# Mutating a minibinder against a HEPN domain protein

The target is a HEPN domain-containing protein from Actinomycetes.

Target sequence: MTELKLQEDLRKYLCLRCAGFLEQVTHVILTSYLVQKSSGPILEFSKSSFIYAPNLRVNPFISLIGRFGNEKKSAFEKFLNSNRRDILSDLLEVRNDVAHGKMHGGRKLDPARYVAICEEVYDWLVENFLGDSVEVLNEEGKTVGYSNIGR

Starting binder: MSKERRRKRVLRKLQRFKENFKELADFIEEFLSNPDKSKKSKIKPLMAKLQVIDADLEIDARLAQRFIEEEDKKQ

Predicted starting complex, target first:
């Protein structure tokens, strides 16, 4: 394997991992929110509605958040703005292209931007779904969790 | 056993998953920036480590859901 081909393969792999990271944490965070806010048949019904496939693009992702209310949808749209939305859209489109064996003519992948957007979206999700009561620091002062102020 | 305790447990697992994702991402980005000094032999173990943590997170999420379902059925 040439060094150039290995570098290209690792960029693709990291993009796939970024998208996979977002999909996995979103599923766990939203499921945990449902478990926290509901129980019994309502919880089972809600979970069946969230057998939502991976391969989300940005608009379906926004719609998924919107199933938890217009306030969360509006807050997420404001958080994304145009800048984050473009980067997230790029990542999810690259993921779909790579997964289907398609690349748009040698387009340069920028994993650092995708890693950053993953961390930003992760922080938003935790703050808005899991952060309604606790600022969590470990004994060394490192942040190990978040709180949703006012929620 | 409270919902707050469950939430904290999920947060801890998510944070560990994020930290290991970031570790893998940092290693790959360092390799891409300086391939001459990067050890290719470390890529495969890091991928395996993340795969194990990924499976652990998924198992814990399913176990938490089953525990709640079993408590409801004890009614």
């Amino acid at each position: 394997m040439t060094e150039l081909k290995l570098q290209e393969d690792l960029r693709k792999y990291l993009c796939l991992r970024c998208a996979g990271f977002l999909e996995q944490v979103t599923h766990v965070i939203l499921t945990s929110y449902l478990v926290q806010k509901s129980s019994g048949p309502i919880l089972e019904f809600s979970k069946s509605s969230f057998i939502y496939a991976p391969n989300l693009r940005v608009n379906p992702f926004i719609s998924l958040i919107g199933r938890f209310g217009n306030e969360k949808k509006s807050a997420f749209e404001k958080f994304l703005n145009s800048n984050r939305r473009d980067i997230l859209s790029d990542l999810l489109e690259v993921r779909n292209d790579v997964a289907h064996g398609k690349m748009h003519g040698g387009r340069k992948l920028d994993p650092a931007r995708y890693v950053a957007i993953c961390e930003e979206v992760y922080d938003w999700l935790v703050e808005n779904f899991l952060g309604d009561s606790v600022e969590v620091l470990n004994e060394e002062g490192k942040t190990v969790g978040y709180s949703n102020i006012g929620r | 056993m409270s919902k707050e305790r469950r939430r904290k447990r999920v947060l801890r697992k998510l944070q560990r998953f994020k930290e290991n994702f970031k570790e893998l991402a940092d290693f790959i980005e360092e390799f891409l920036s300086n391939p001459d000094k990067s050890k290719k032999s470390k890529i495969k173990p890091l991928m395996a480590k993340l795969q194990v943590i990924d499976a652990d997170l998924e198992i814990d999420a399913r176990l938490a859901q089953r525990f709640i379902e079993e408590e409801d059925k004890k009614q």

The structures and binding effects described here may be plausible, but all are predicted rather than measured.

## Along the binder's two helices

Q: What do Ala25Trp and Glu29Arg, both in the binder's first helix, do to the starting design?

A: They make it less likely to bind, by the model, so the start remains the baseline. Ala25 touches target Val115, while tryptophan also reaches Leu14, Pro111 and Ala112. Arg29 finds no lasting partner and loses Glu29's hydrogen bond to the backbone of target Ala112. Either crowding or the lost bond could be responsible.

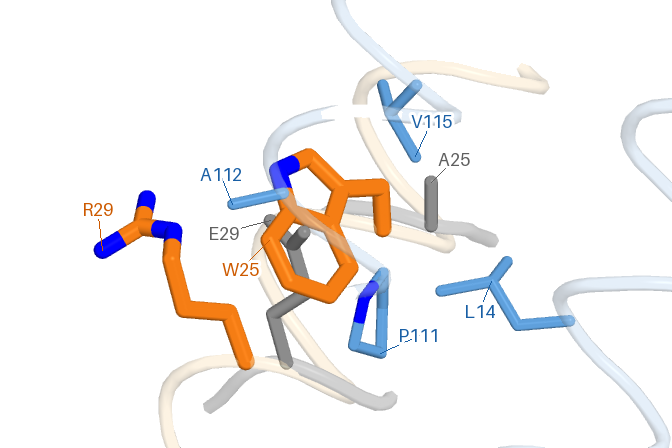
Ala25Trp and Glu29Arg, with old side chains gray, new ones orange, and target Leu14, Pro111, Ala112 and Val115 blue. These views use one predicted model apiece and draw its polar contacts as dashes; the discussion ignores those that don't recur across predictions.

Q: How do Met47Phe and Ala61Ile fare in the second helix?

A: The model finds binding about as likely, and neither is kept. Phe47 gives up methionine's contact with target Tyr13 and only grazes Leu6. Ile61 reaches further than alanine, resting against target Gln24 and Val28, so gain and loss may cancel.

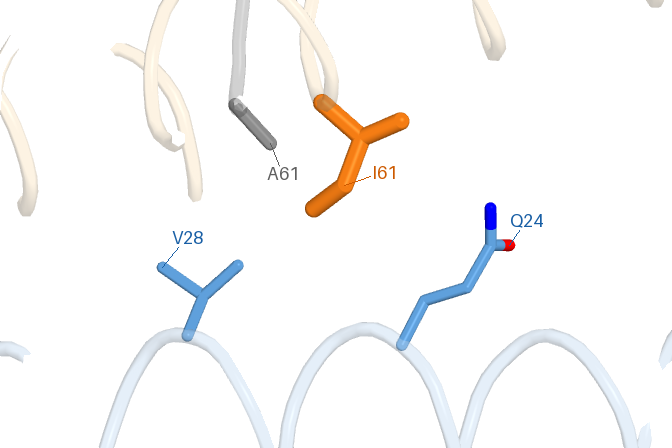
Ala61Ile beside target Gln24 and Val28, with the old binder laid onto the new pose.

Q: What follows from Leu32Gly, late in the first helix?

A: This mutant is far less likely to bind, by the model, and is dropped. Leu32 lies against target Gln7 and Arg11; with glycine, the binder cannot be placed reliably. Glycine removes the side chain and tends to loosen helices, and either effect could matter.

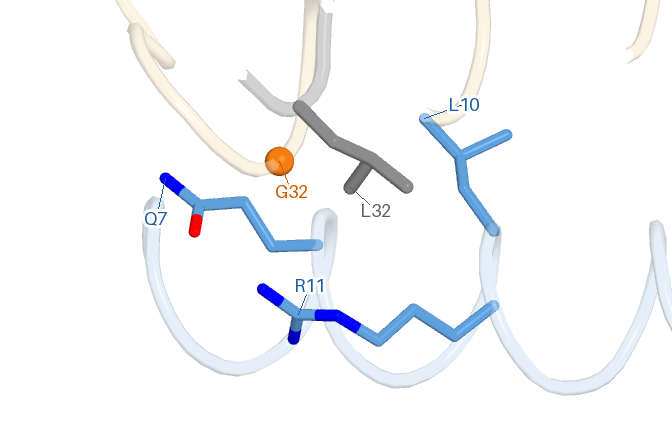
Leu32Gly laid onto the earlier design's pose, near target Gln7, Leu10 and Arg11.

Q: What about Phe21Trp, midway along the first helix?

A: The predicted chance of binding hardly moves, so phenylalanine stays. Both rings meet target Cys18, Phe21 and Cys118, but tryptophan trades Arg17 for Val115 and Glu119. Binder Gln15 also loses its backbone hydrogen bond to target Tyr122. The larger ring seems to fit without adding anything overall.

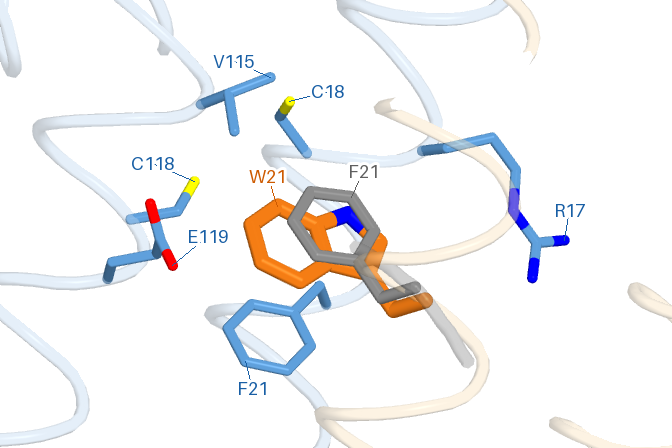
Phe21Trp among target Arg17, Cys18, Phe21, Val115, Cys118 and Glu119.

Q: What happens when Phe31Glu and Leu50Arg put a charge on each helix?

A: Binding is about as likely in the model, and the baseline stands. Phe31 covers target Leu6 and Leu10, whereas glutamate only brushes Leu10. Arg50 keeps little of leucine's contact with target Arg17, a like charge. These thinner contacts do not explain the unchanged outcome.

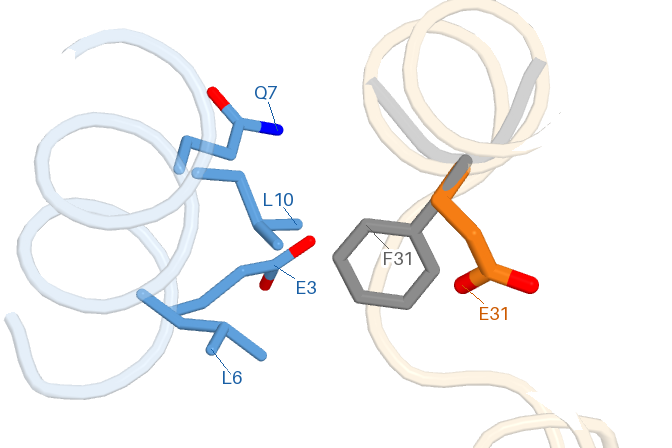
Phe31Glu near target Glu3, Leu6, Gln7 and Leu10.

Q: How does Lys3Ala, near the binder's N-terminus, compare?

A: It leaves the modelled likelihood of binding much the same and is set aside. Alanine cannot make lysine's hydrogen bond to the backbone of target Gln36, which suggests that bond is dispensable. A new salt bridge from binder Arg7 to target Asp132 may compensate.

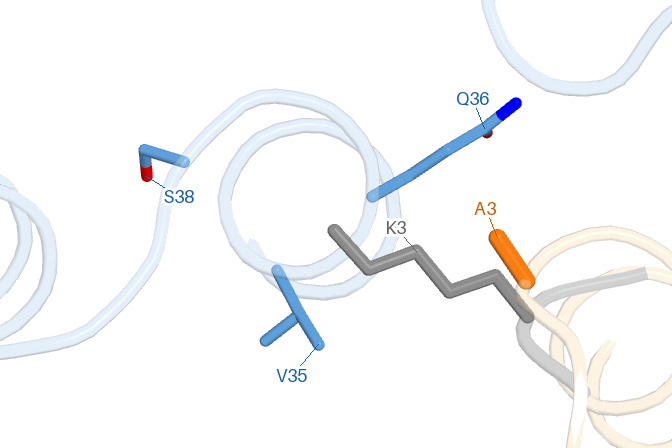
Lys3Ala beside target Val35, Gln36 and Ser38.

Q: What does Phe17Trp do in the first helix?

A: By the model, the mutant is about as likely to bind, and it is not adopted. Tryptophan keeps phenylalanine's contacts with target Phe21, Gln24 and Val25 and adds Val28. This largely nonpolar patch apparently accepts either ring in this baseline.

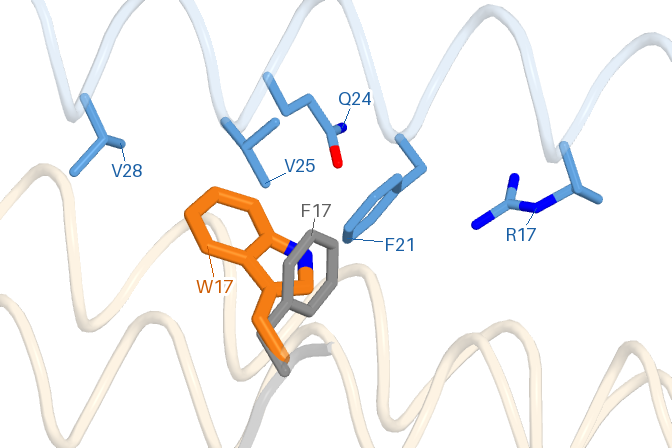
Phe17Trp with target Arg17, Phe21, Gln24, Val25 and Val28.

Q: And Lys22Asn, further along that helix?

A: Predicted binding is neither clearly more nor less likely, so lysine remains. Lys22 lies against target Glu119, and the shorter, neutral asparagine hydrogen-bonds to it instead. Either polar side chain seems an acceptable neighbor for this acid.

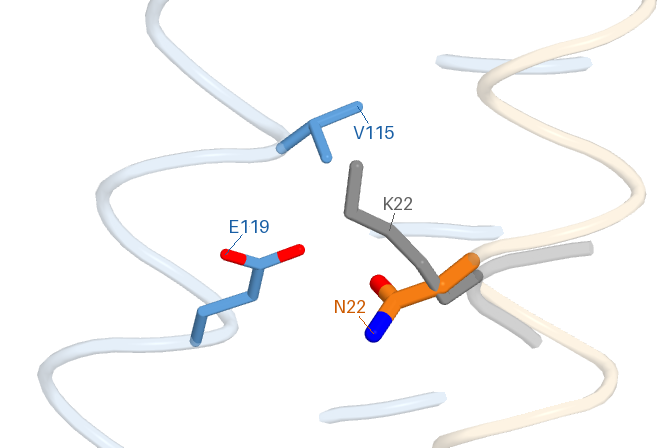
Lys22Asn next to target Val115 and Glu119.

Q: What comes of Leu50Ile in the second helix?

A: The model rates binding about equally likely, and leucine stays. Isoleucine, which branches closer to the backbone, contacts target Tyr13 instead of Arg17. Together with the earlier arginine, this suggests a tolerant position.

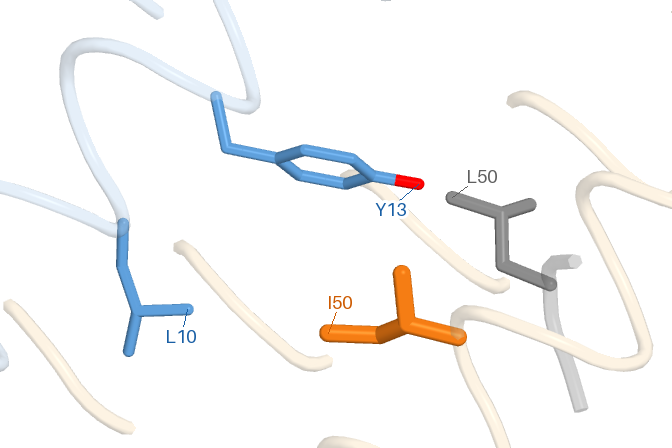
Leu50Ile near target Leu10 and Tyr13, with the old binder laid onto the new pose.

Q: How do Leu11Phe in the first helix and Ile68Arg in the second fare together?

A: They make little difference to the computed chance of binding and are not carried forward. Phe11 meets target Val126 just as leucine does. Position 68 exchanges a nonpolar contact with target Val35 for one with Lys47, with no evident net cost despite the like charges.

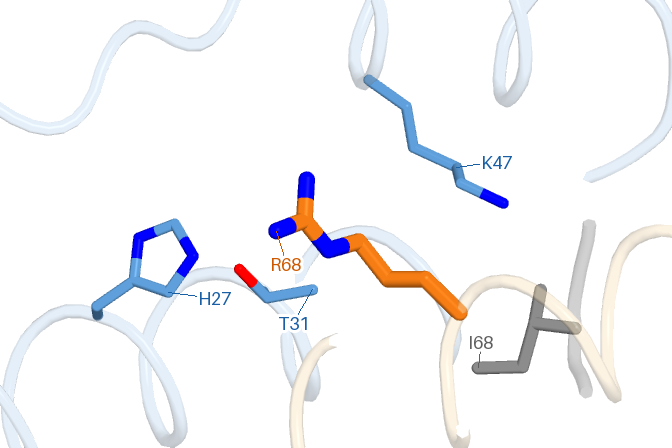
Ile68Arg near target His27, Thr31 and Lys47, with the old binder laid onto the new pose.

Q: What does Gln65Met change, late in the second helix?

A: Binding stays about as likely, according to the model, and the baseline is unchanged. Glutamine skims target Lys47, while the less polar methionine settles against Thr31. That added contact seems to count for little.

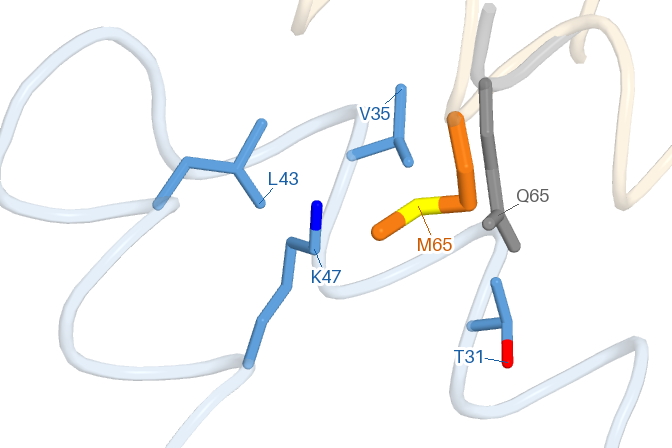
Gln65Met with target Thr31, Val35, Leu43 and Lys47.

## The middle of the interface

Q: What is the effect of Phe17Gln with Phe21Leu, a turn apart in the first helix?

A: The model makes this mutant far less likely to bind, so both phenylalanines stay. Gln17 still meets target Phe21 but loses Gln24 and Val25, and Leu21 no longer reaches target Cys118. Binder Lys3, Lys22 and Ile28 lose contacts too. The large rings probably seat the helix on this nonpolar surface, though their separate shares are unknown.

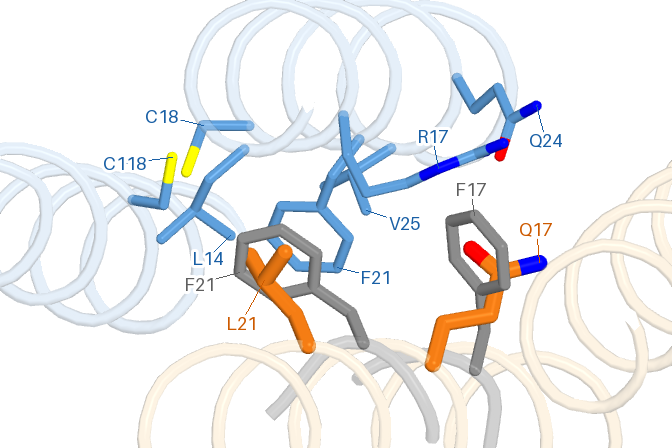
Phe17Gln and Phe21Leu facing target Arg17, Cys18, Phe21, Gln24, Val25 and Cys118.

Q: What about Glu58Asp in the second helix?

A: It is more likely to bind, by the model, and becomes the baseline. Neither acid holds a lasting contact with the target, so direct contacts do not explain the gain. The binder shifts, bringing its Phe21 against target Val115 and its Asp54 against target Gln24, which suggests an indirect effect.

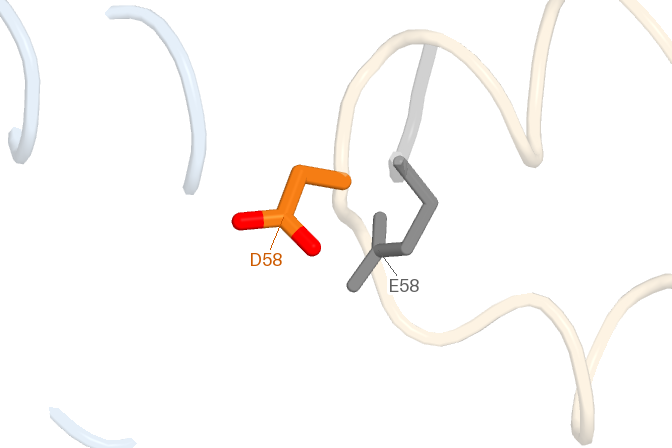
Glu58Asp, with no target residue close enough to be drawn.

Q: On this baseline, what do Leu11Ala in the first helix and Asp54Ser in the second do?

A: Binding becomes more likely in the model, and both mutations join Asp58 in the baseline. Ala11 gives up target Val126 and only grazes Leu130. Ser54 loses aspartate's salt bridge to target Arg17, but keeps a hydrogen bond to Gln24 and adds one through its own backbone. Small side chains may let the helices settle better, although neither mutation can be credited alone.

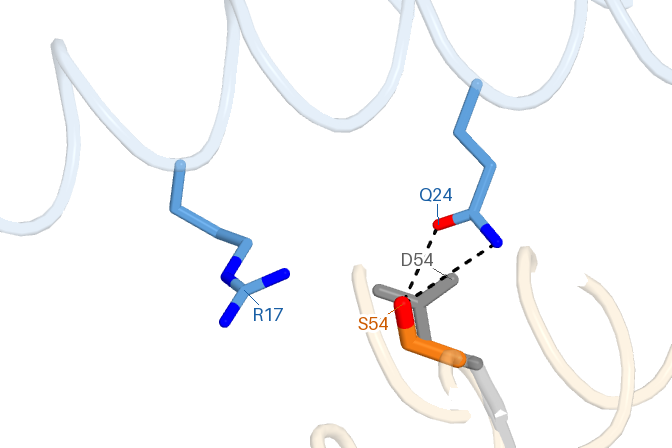
Asp54Ser beside target Arg17 and Gln24.

## The aromatic positions and their flanks

Q: How does Phe21Trp fare alongside Gln15Asn, also in the first helix?

A: The pair is less likely to bind, by the model, and is not kept. Asn15 loses the backbone hydrogen bond to target Tyr122, and Trp21 leaves target Arg17 for Glu119. Binder Ala25, Ile28 and Phe31 also shed contacts. Tryptophan alone breaks the same bond at no clear cost in the starting design, so the cause may be asparagine, the altered baseline or the combination.

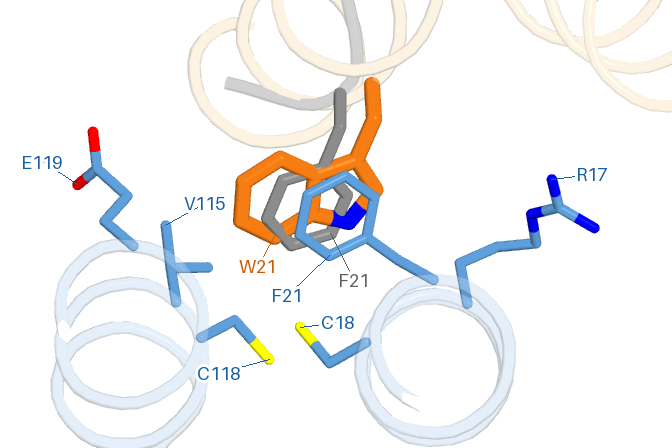
Phe21Trp amid target Arg17, Cys18, Phe21, Val115, Cys118 and Glu119.

Q: What happens when Phe17Trp is paired with Ile68Gln, late in the second helix?

A: Predicted binding becomes far less likely, and the baseline holds. Trp17 now keeps target Phe21 but loses Gln24 and Val25. Polar Gln68 leaves isoleucine's patch of target Thr31, Leu34 and Val35, only brushing Leu43, and binder Phe67 loses Val35 too. Lost nonpolar packing is a plausible cause. Both positions tolerate changes in the starting design, however, so context probably matters.

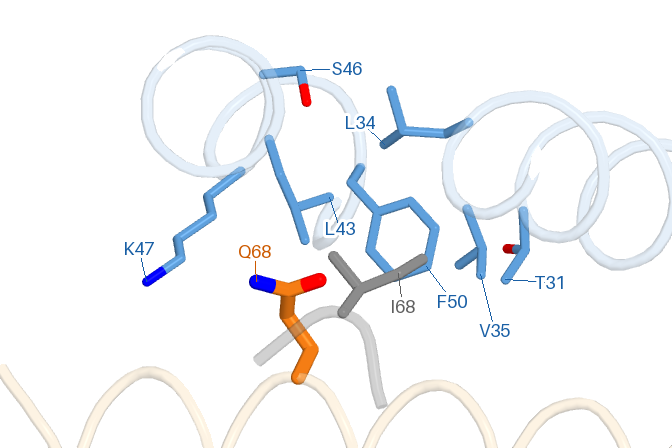
Ile68Gln with target Thr31, Leu34, Val35, Leu43 and their neighbors.

## The whole interface

The best design carries Leu11Ala, Asp54Ser and Glu58Asp. By the model, it is far more likely to bind than the start, and its interface is confidently predicted.

Final binder: MSKERRRKRVARKLQRFKENFKELADFIEEFLSNPDKSKKSKIKPLMAKLQVISADLDIDARLAQRFIEEEDKKQ

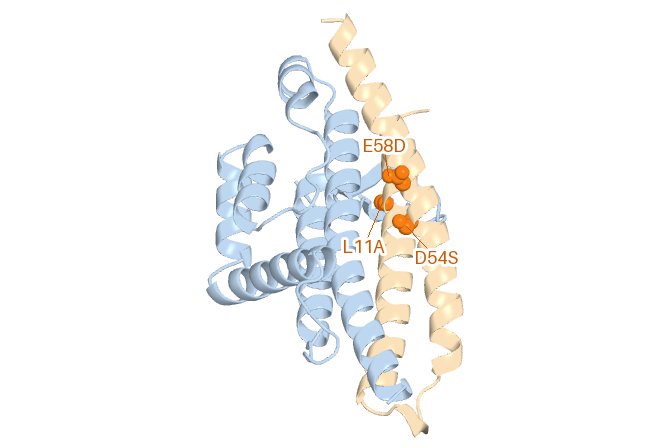
The final complex, with the target pale blue, the binder pale orange and side chains that differ from the start as orange spheres.

The predictions favor a nonpolar face on the binder's first helix. Phenylalanines at 17 and 21 cover the surface around target Phe21, and leucine at 32 meets target Gln7 and Arg11. Binder Leu14 and Ile28 extend that face, and Lys18 forms a salt bridge with target Asp123, though these three are untested.

On the second helix, the predictions favor aspartate at 58 and, together with alanine at 11 in the first, a small hydrogen-bonding serine at 54 facing target Gln24. Nonpolar Phe67 and Ile68 cover the patch around target Val35. Binder positions 3, 22, 50 and 65 appear tolerant in the starting design.

The changes to avoid, by the model, are glycine at 32, removing both central rings, and Trp25 with Arg29. Tryptophan at 17 or 21 brings no predicted gain alone, and the pairs Trp17 with Gln68 and Trp21 with Asn15 set the best design back.